Scientist: What stands out at this site?

Colleague: A phenylalanine on one of the target's strands, offering a hydrophobic ring between a nearby aspartate and lysine. The target is an AMP-binding enzyme C-terminal domain-containing protein from Eggerthellaceae.

Scientist: Here is the target sequence: MMLLDEKGGASDCGEAVVRTPAMMEGYYERPDLTREVLQDGWLRTGDVFARDEQGLYYFKARVKDVIKTGGENVYASEVQAVILSHPEVQDCVVKGVPDLVWGEAVAAIVQPMKGSALSPKAIQDFCKRHLASYKKPQKIGLVDDLGRDESGKVGADRMNELFSLAES

And the starting minibinder: NFDLEEFLQELPFTKEEKEEIKKLLDEYKDTGKISESELQKKLANIALKAAEEGKMDFDSALDYYLTFMYFLLN

Modelled complex:
Amino acid sequence: MMLLDEKGGASDCGEAVVRTPAMMEGYYERPDLTREVLQDGWLRTGDVFARDEQGLYYFKARVKDVIKTGGENVYASEVQAVILSHPEVQDCVVKGVPDLVWGEAVAAIVQPMKGSALSPKAIQDFCKRHLASYKKPQKIGLVDDLGRDESGKVGADRMNELFSLAES
Amino acid sequence: NFDLEEFLQELPFTKEEKEEIKKLLDEYKDTGKISESELQKKLANIALKAAEEGKMDFDSALDYYLTFMYFLLN
């Protein structure tokens, strides 16, 4: 397994690629896979990992969930984990939303524990203690229910609804 | 060969924290008493509370939590 930065160079943090013998056999038979496969039999996993000094690998995010704000990469999964750790937060979702200055802004929709008086300011203050400045949500909305389906997912239409409210 | 239980045993959590994590896994996997989102909430709290108590740094706690969840759910 190897990690690639956005320019395709080797990195200690980036998209994990794996070598698969099946690509070498199926390349000429599976043209659609060629777009996901690099030269020399490497396959993109769609997962971002980091490698520490001891050579251990840690998951950071799905590639599609990387938020690009002001030239920085922010992992929505990391921001979500910090917000979830708050005692008065029941659940949350984090996403990049379009921003005229930064390209994307970090936005969070938070479901507080029932009966909580948790405010967006309290969530921001909590994030300030646990995240670097550029990773903190710039937009925070509160809802009573995120509307997760039976698979535990917030569907695309609901996500659009939630994050449209945060922008208003 | 990723072994999730071995990964947990190597993490710098206390015996009490590891037992709570195992209890939460049983509630999620075996009995269905808690949802995936409830599991995520409780595990994130355990990891970051341990970092606030000085048992590990915050970046490490996040790495442990996110990696554990990745291999648990995939």

How do they meet?

Colleague: Binder helix 3 lies along the target's Val82 to Val89, while helix 4 covers that phenylalanine, Phe59, and the target's Tyr58 and Glu78. All structures and binding effects here are computed, not measured.

Scientist: What happens with Ser37Asn, Asn45Thr, Phe58Tyr and Leu66His in the binder?

Colleague: The mutant is predicted to be tolerated, without a gain, so the starting design stays. In helix 4, His66 keeps leucine's contacts with target Phe59, Ser77 and Glu78 and hydrogen-bonds to Ser77's backbone, while Tyr58 bonds to target His130. In helix 3, Asn37 settles against target Arg148, but Thr45 loses the backbone bond to target Ser85. Gains and losses may cancel.

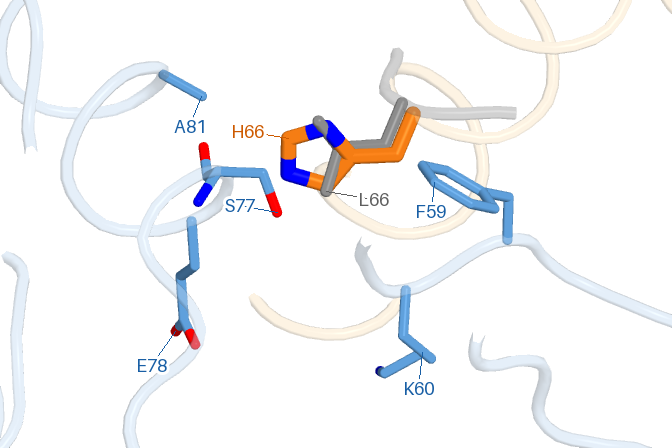
Leu66His beside target Phe59, Ser77 and Glu78, with the old side chain gray, the new one orange and target residues blue. Throughout, dashed lines are the polar contacts of just the one model drawn; the text counts only contacts that most of the models share.

Scientist: And Ala44Ser, Asn45Thr and Leu62Gln?

Colleague: They are expected to reduce affinity sharply. Ser44 adds a backbone bond to target Leu84, but Thr45 loses touch, and Gln62 in helix 4 leaves target Glu78 and Val82 for Ala81. Removing a hydrophobic partner from Val82 may be the main cost.

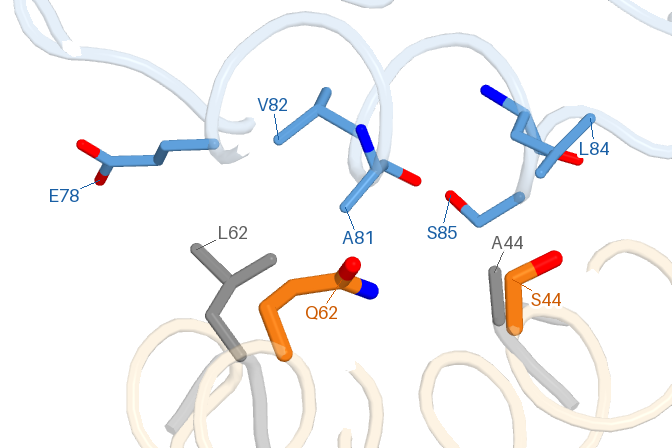
Ala44Ser and Leu62Gln with target Glu78, Ala81, Val82 and Leu84.

Scientist: What about Asn1Gly, Ser37Val and Gln40Lys?

Colleague: This mutant outperforms in silico and becomes the best design so far. Where serine only grazed target Asp91 and Arg148, Val37 rests against both, plausibly using their side-chain carbons. Gly1 makes no lasting contact and Lys40 in helix 3 only brushes target Leu84, so valine is the likeliest contributor, though it isn't isolated.

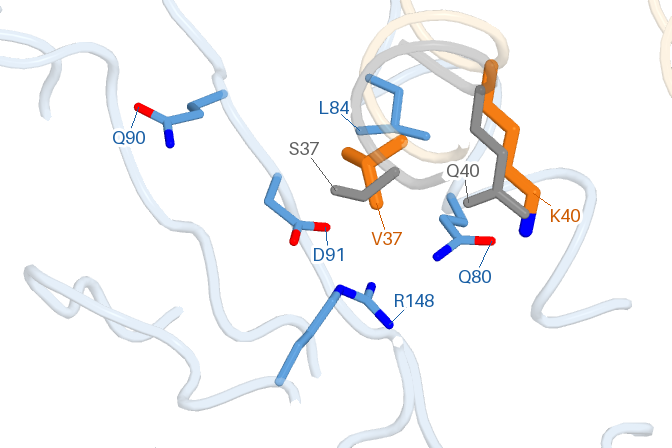
Ser37Val and Gln40Lys with target Leu84, Asp91 and Arg148.

Scientist: Building on that, Ala44Glu, Tyr65Phe and Asn74Leu?

Colleague: They are predicted to be severely damaging, leaving no reliable binding arrangement. Ala44 sat against target Ser85, where a long, charged glutamate may not fit. Tyr65 in helix 4 touched target Ala81, and the terminal Asn74 had no lasting contact.

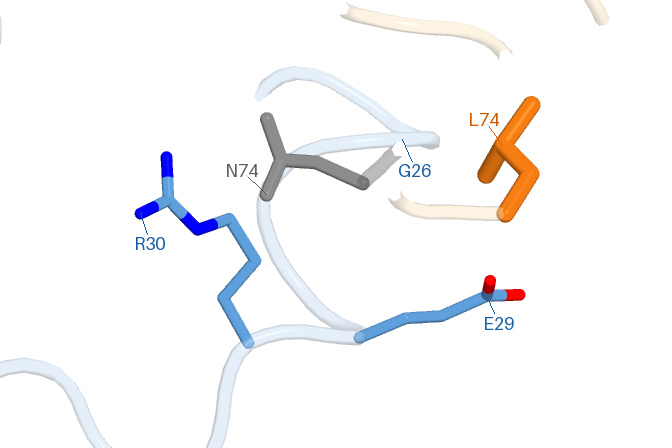
Asn74Leu overlaid on the earlier pose, with target Gly26, Glu29 and Arg30.

Scientist: How do Ala44Lys, Phe58Tyr and Leu66Asp fare?

Colleague: The mutant underperforms badly in silico, with no dependable placement. Tyr58, replacing the ring against target His130, appeared in a tolerated mutant, so suspicion falls elsewhere. Lysine may crowd alanine's spot, and Asp66 would bring negative charge beside target Phe59 and Glu78.

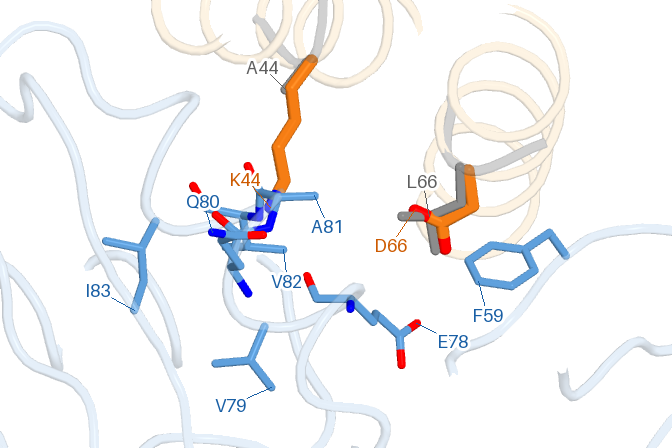
Leu66Asp and Ala44Lys overlaid on the earlier pose, with target Phe59, Glu78 and Ala81.

Scientist: What of Glu6Lys, Asn45Met, Phe58Tyr and Asp63Asn?

Colleague: These are expected to enhance affinity, giving a new best design so far. Met45 trades a hydrogen bond for simple contact with target Ser85, and Tyr58 stays against target His130. Asn63 in helix 4 still touches the target's Tyr58 and replaces a salt bridge to target Lys60 with a hydrogen bond. Lys6 in helix 1 makes no steady contact. Binder Lys41 gains contact with target Leu84, but these shifts don't clearly explain the improvement.

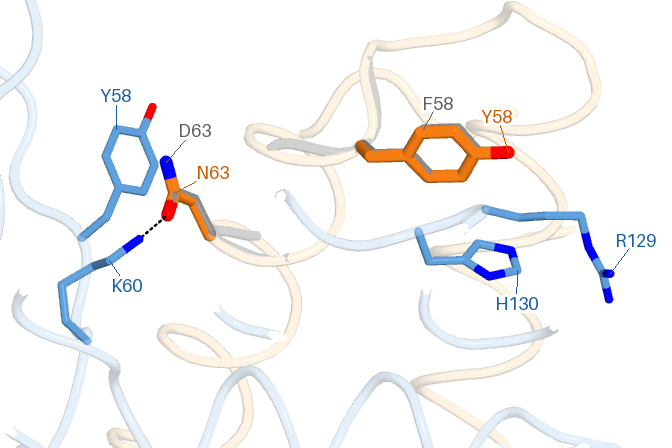
Asp63Asn and Phe58Tyr with the target's Tyr58, Lys60 and His130.

Scientist: From there, Leu48Val, Tyr64Arg and Tyr70Phe?

Colleague: That combination underperforms in silico. The shorter Val48 in helix 3 no longer reaches target Val82. In helix 4, Phe70 still covers target Phe49 and Phe59 but lacks the hydroxyl that bonded to target Asp47. Those losses apparently outweigh Arg64's new hydrogen bond to the target's Tyr58.

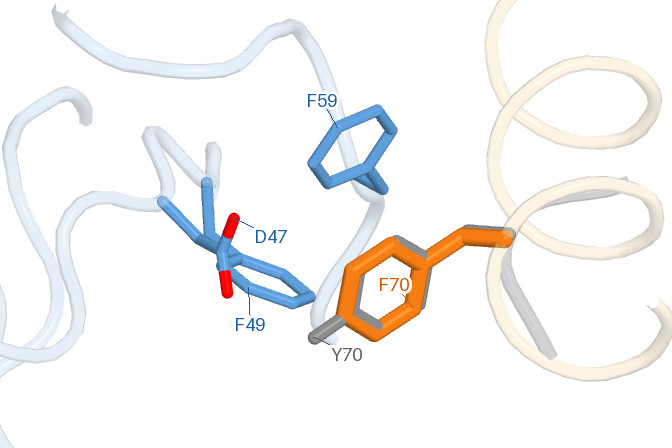
Tyr70Phe with target Asp47, Phe49 and Phe59.

Scientist: And Val37Asn, Lys41Ile, Asp59Lys and Tyr70Phe?

Colleague: A large drop in affinity is expected, and the docking becomes uncertain. Lys41 in helix 3 bonded to the backbone of target Leu84, His86 and Val89, which isoleucine's side chain cannot do. Val37's hydrophobic contact and Tyr70's hydroxyl also go. Any benefit from removing Asp59's repulsion with target Glu78 is hidden.

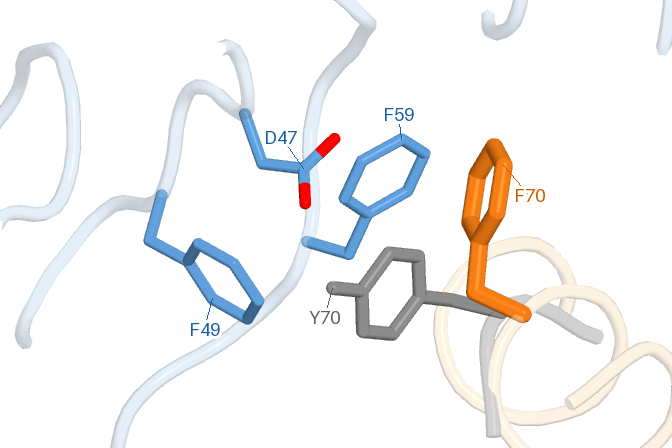
Tyr70Phe overlaid on the earlier pose, with target Asp47, Phe49 and Phe59.

Scientist: What do Met45Trp, Glu52Gln and Leu62Phe do?

Colleague: They are predicted to be damaging. Trp45 only skims target Ser85, and position 52 in helix 3 remains marginal at target His130. Phe62 keeps target Val82 but leaves Glu78 for Ala81 and Ser85, while binder Leu48 loses Val82. The larger rings may disturb the fit.

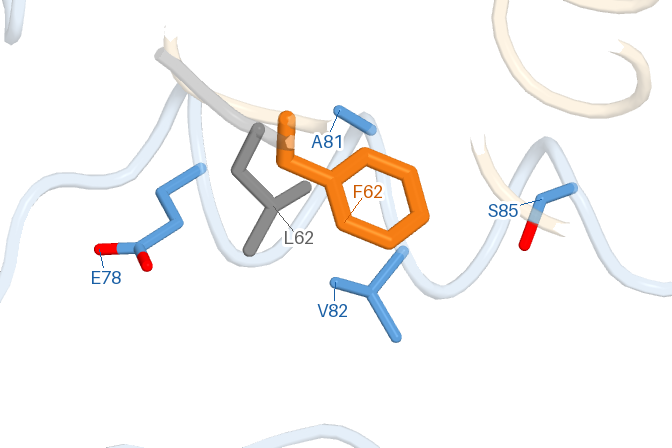
Leu62Phe with target Glu78, Ala81, Val82 and Ser85.

Scientist: How about Asn63Ile, Leu66Trp and Tyr70Lys?

Colleague: In silico this mutant underperforms heavily and finds no convincing position. Isoleucine cannot keep Asn63's bond to target Lys60, tryptophan may overfill Leu66's space, and lysine removes the ring lying on target Phe49 and Phe59. Any of these could be responsible.

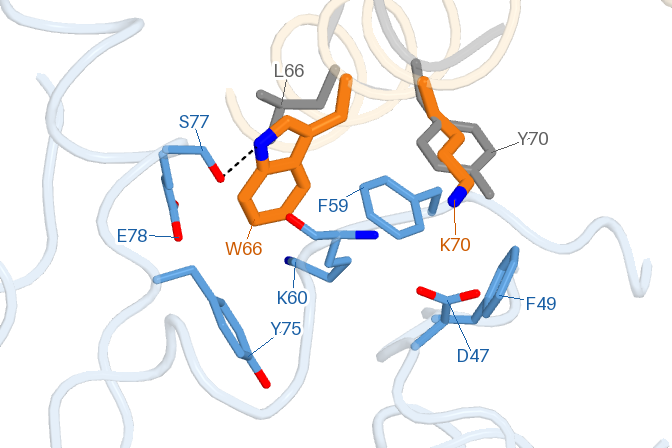
Leu66Trp and Tyr70Lys with target Asp47, Phe49, Phe59 and Glu78.

Scientist: And Leu48Met, Leu62Phe and Tyr70Arg?

Colleague: They are expected to reduce affinity. Arg70 forms a salt bridge with target Asp47, but loses Phe49 and approaches the target's positive Arg62. Met48 leaves target Val82 for Phe126 and His130, and Phe62 again loses target Glu78. The salt bridge seems insufficient compensation.

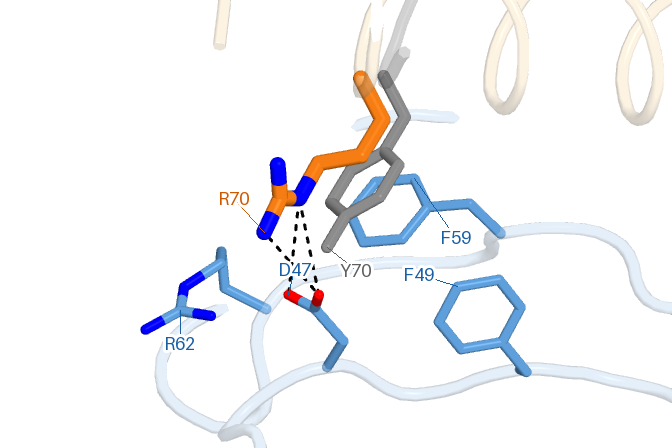
Tyr70Arg with target Asp47, Phe49, Phe59 and Arg62.

Scientist: What is predicted for Val37Asp, Lys41Arg, Glu52Leu and Thr67Ser?

Colleague: They are strongly damaging in the model, which cannot place the binder reliably. Arginine keeps the charge, but its broad tip may not fit Lys41's backbone bonds. Asp37 would face target Asp91, and Ser67 in helix 4 lacks the methyl group of a threonine that touched the target's Tyr58. Glu52 had little contact to lose.

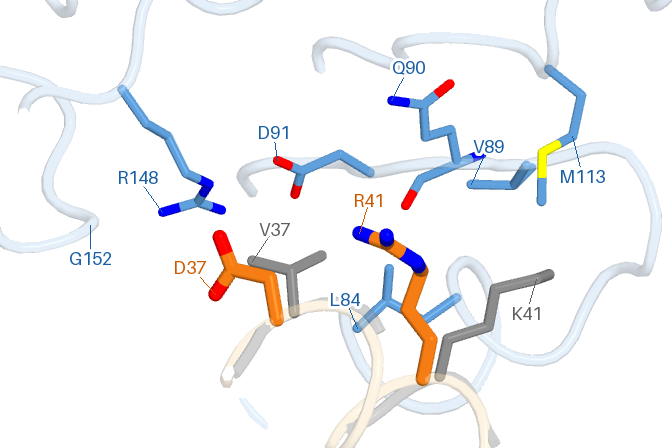
Lys41Arg and Val37Asp overlaid on the earlier pose, with target Leu84, Val89, Asp91 and Arg148.

Scientist: What about Lys41Glu, Met45Ile and Leu66Phe?

Colleague: Affinity is expected to fall steeply, with no trustworthy complex. Glutamate cannot donate hydrogen bonds to the backbone oxygens that probably hold Lys41. Branched Ile45 by target Ser85 and bulkier Phe66 by target Phe59 may add strain.

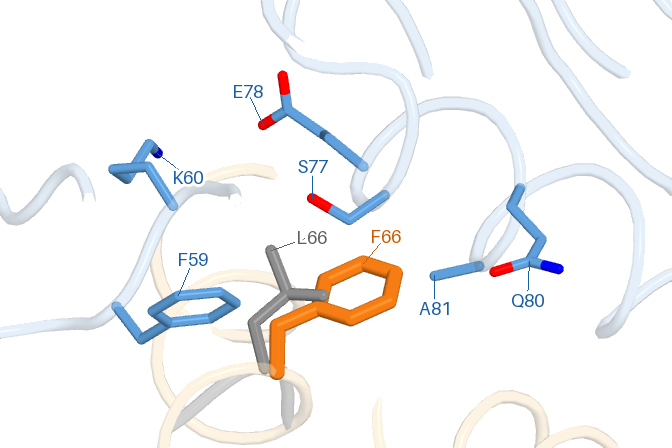
Leu66Phe overlaid on the earlier pose, with target Phe59, Ser77 and Glu78.

Scientist: And Tyr58Met, Tyr65Met and Tyr70Ala?

Colleague: This mutant underperforms in silico by a wide margin. Met58 keeps target His130, but Met65 loses target Ala81, and Ala70 retains only target Phe59, giving up Asp47 and Phe49. The binder's Leu48, Leu62 and Leu66 each lose a partner too, suggesting the rings help seat the binder.

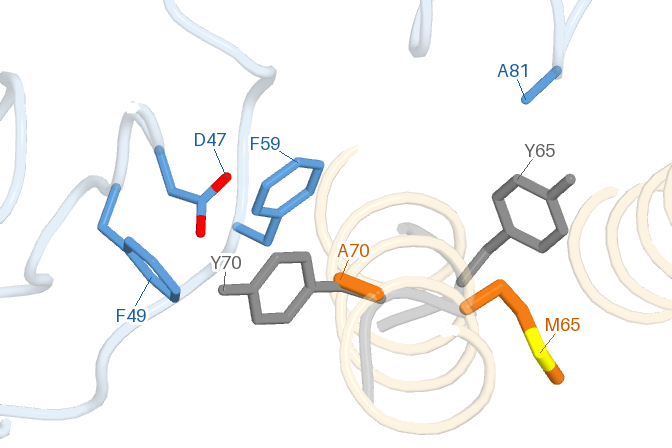
Tyr70Ala and Tyr65Met with target Asp47, Phe49, Phe59 and Ala81.

Scientist: What happens with Lys41Glu, Leu62Gly and Leu66Lys?

Colleague: They are predicted to be highly damaging, and no credible arrangement emerges. Besides losing Lys41's bonds, the mutant strips the leucine from target Val82 and puts a charge by target Phe59. Glycine may also loosen helix 4.

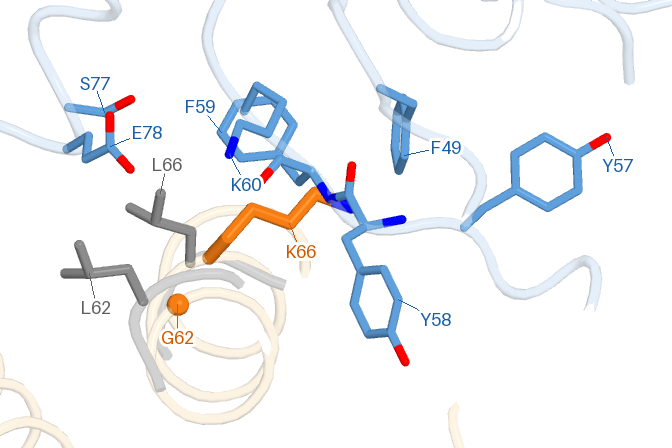
Leu66Lys and Leu62Gly overlaid on the earlier pose, with target Phe59, Ser77 and Glu78.

Scientist: Which design comes out best overall?

Colleague: The one carrying Asn1Gly, Glu6Lys, Ser37Val, Gln40Lys, Asn45Met, Phe58Tyr and Asp63Asn. It far outperforms the start in silico, with a confidently modelled interface.

Its sequence is: GFDLEKFLQELPFTKEEKEEIKKLLDEYKDTGKISEVELKKKLAMIALKAAEEGKMDYDSALNYYLTFMYFLLN

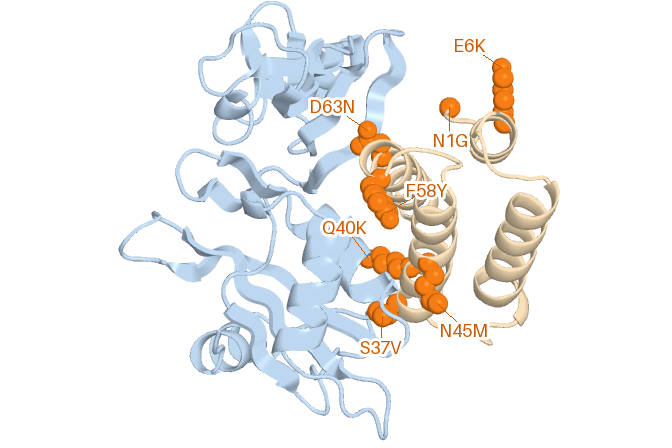
The final complex, with the target pale blue, the binder pale orange and side chains that differ from the start as orange spheres.

Scientist: So what does this target want from a binder?

Colleague: Mutations came in groups, so each preference is an inference. On helix 3, the predictions favor Lys41 for the target backbone at Leu84, His86 and Val89, valine at 37 against target Asp91 and Arg148, a small alanine at 44, and methionine at 45 by target Ser85. Leucines at 48 and 62 suit target Val82.

On helix 4, they favor Tyr70, with its ring on target Phe49 and Phe59 and its hydroxyl at Asp47. Position 66 suits a medium-sized, uncharged side chain, leucine or possibly histidine. Rings at 58 and 65, Asn63 by target Lys60 and Thr67 by target Phe59 complete the face.

They disfavor replacing Lys41 or Tyr70, putting long charged side chains at 44, placing charges or large rings at 66, and exchanging the leucines that meet target Val82.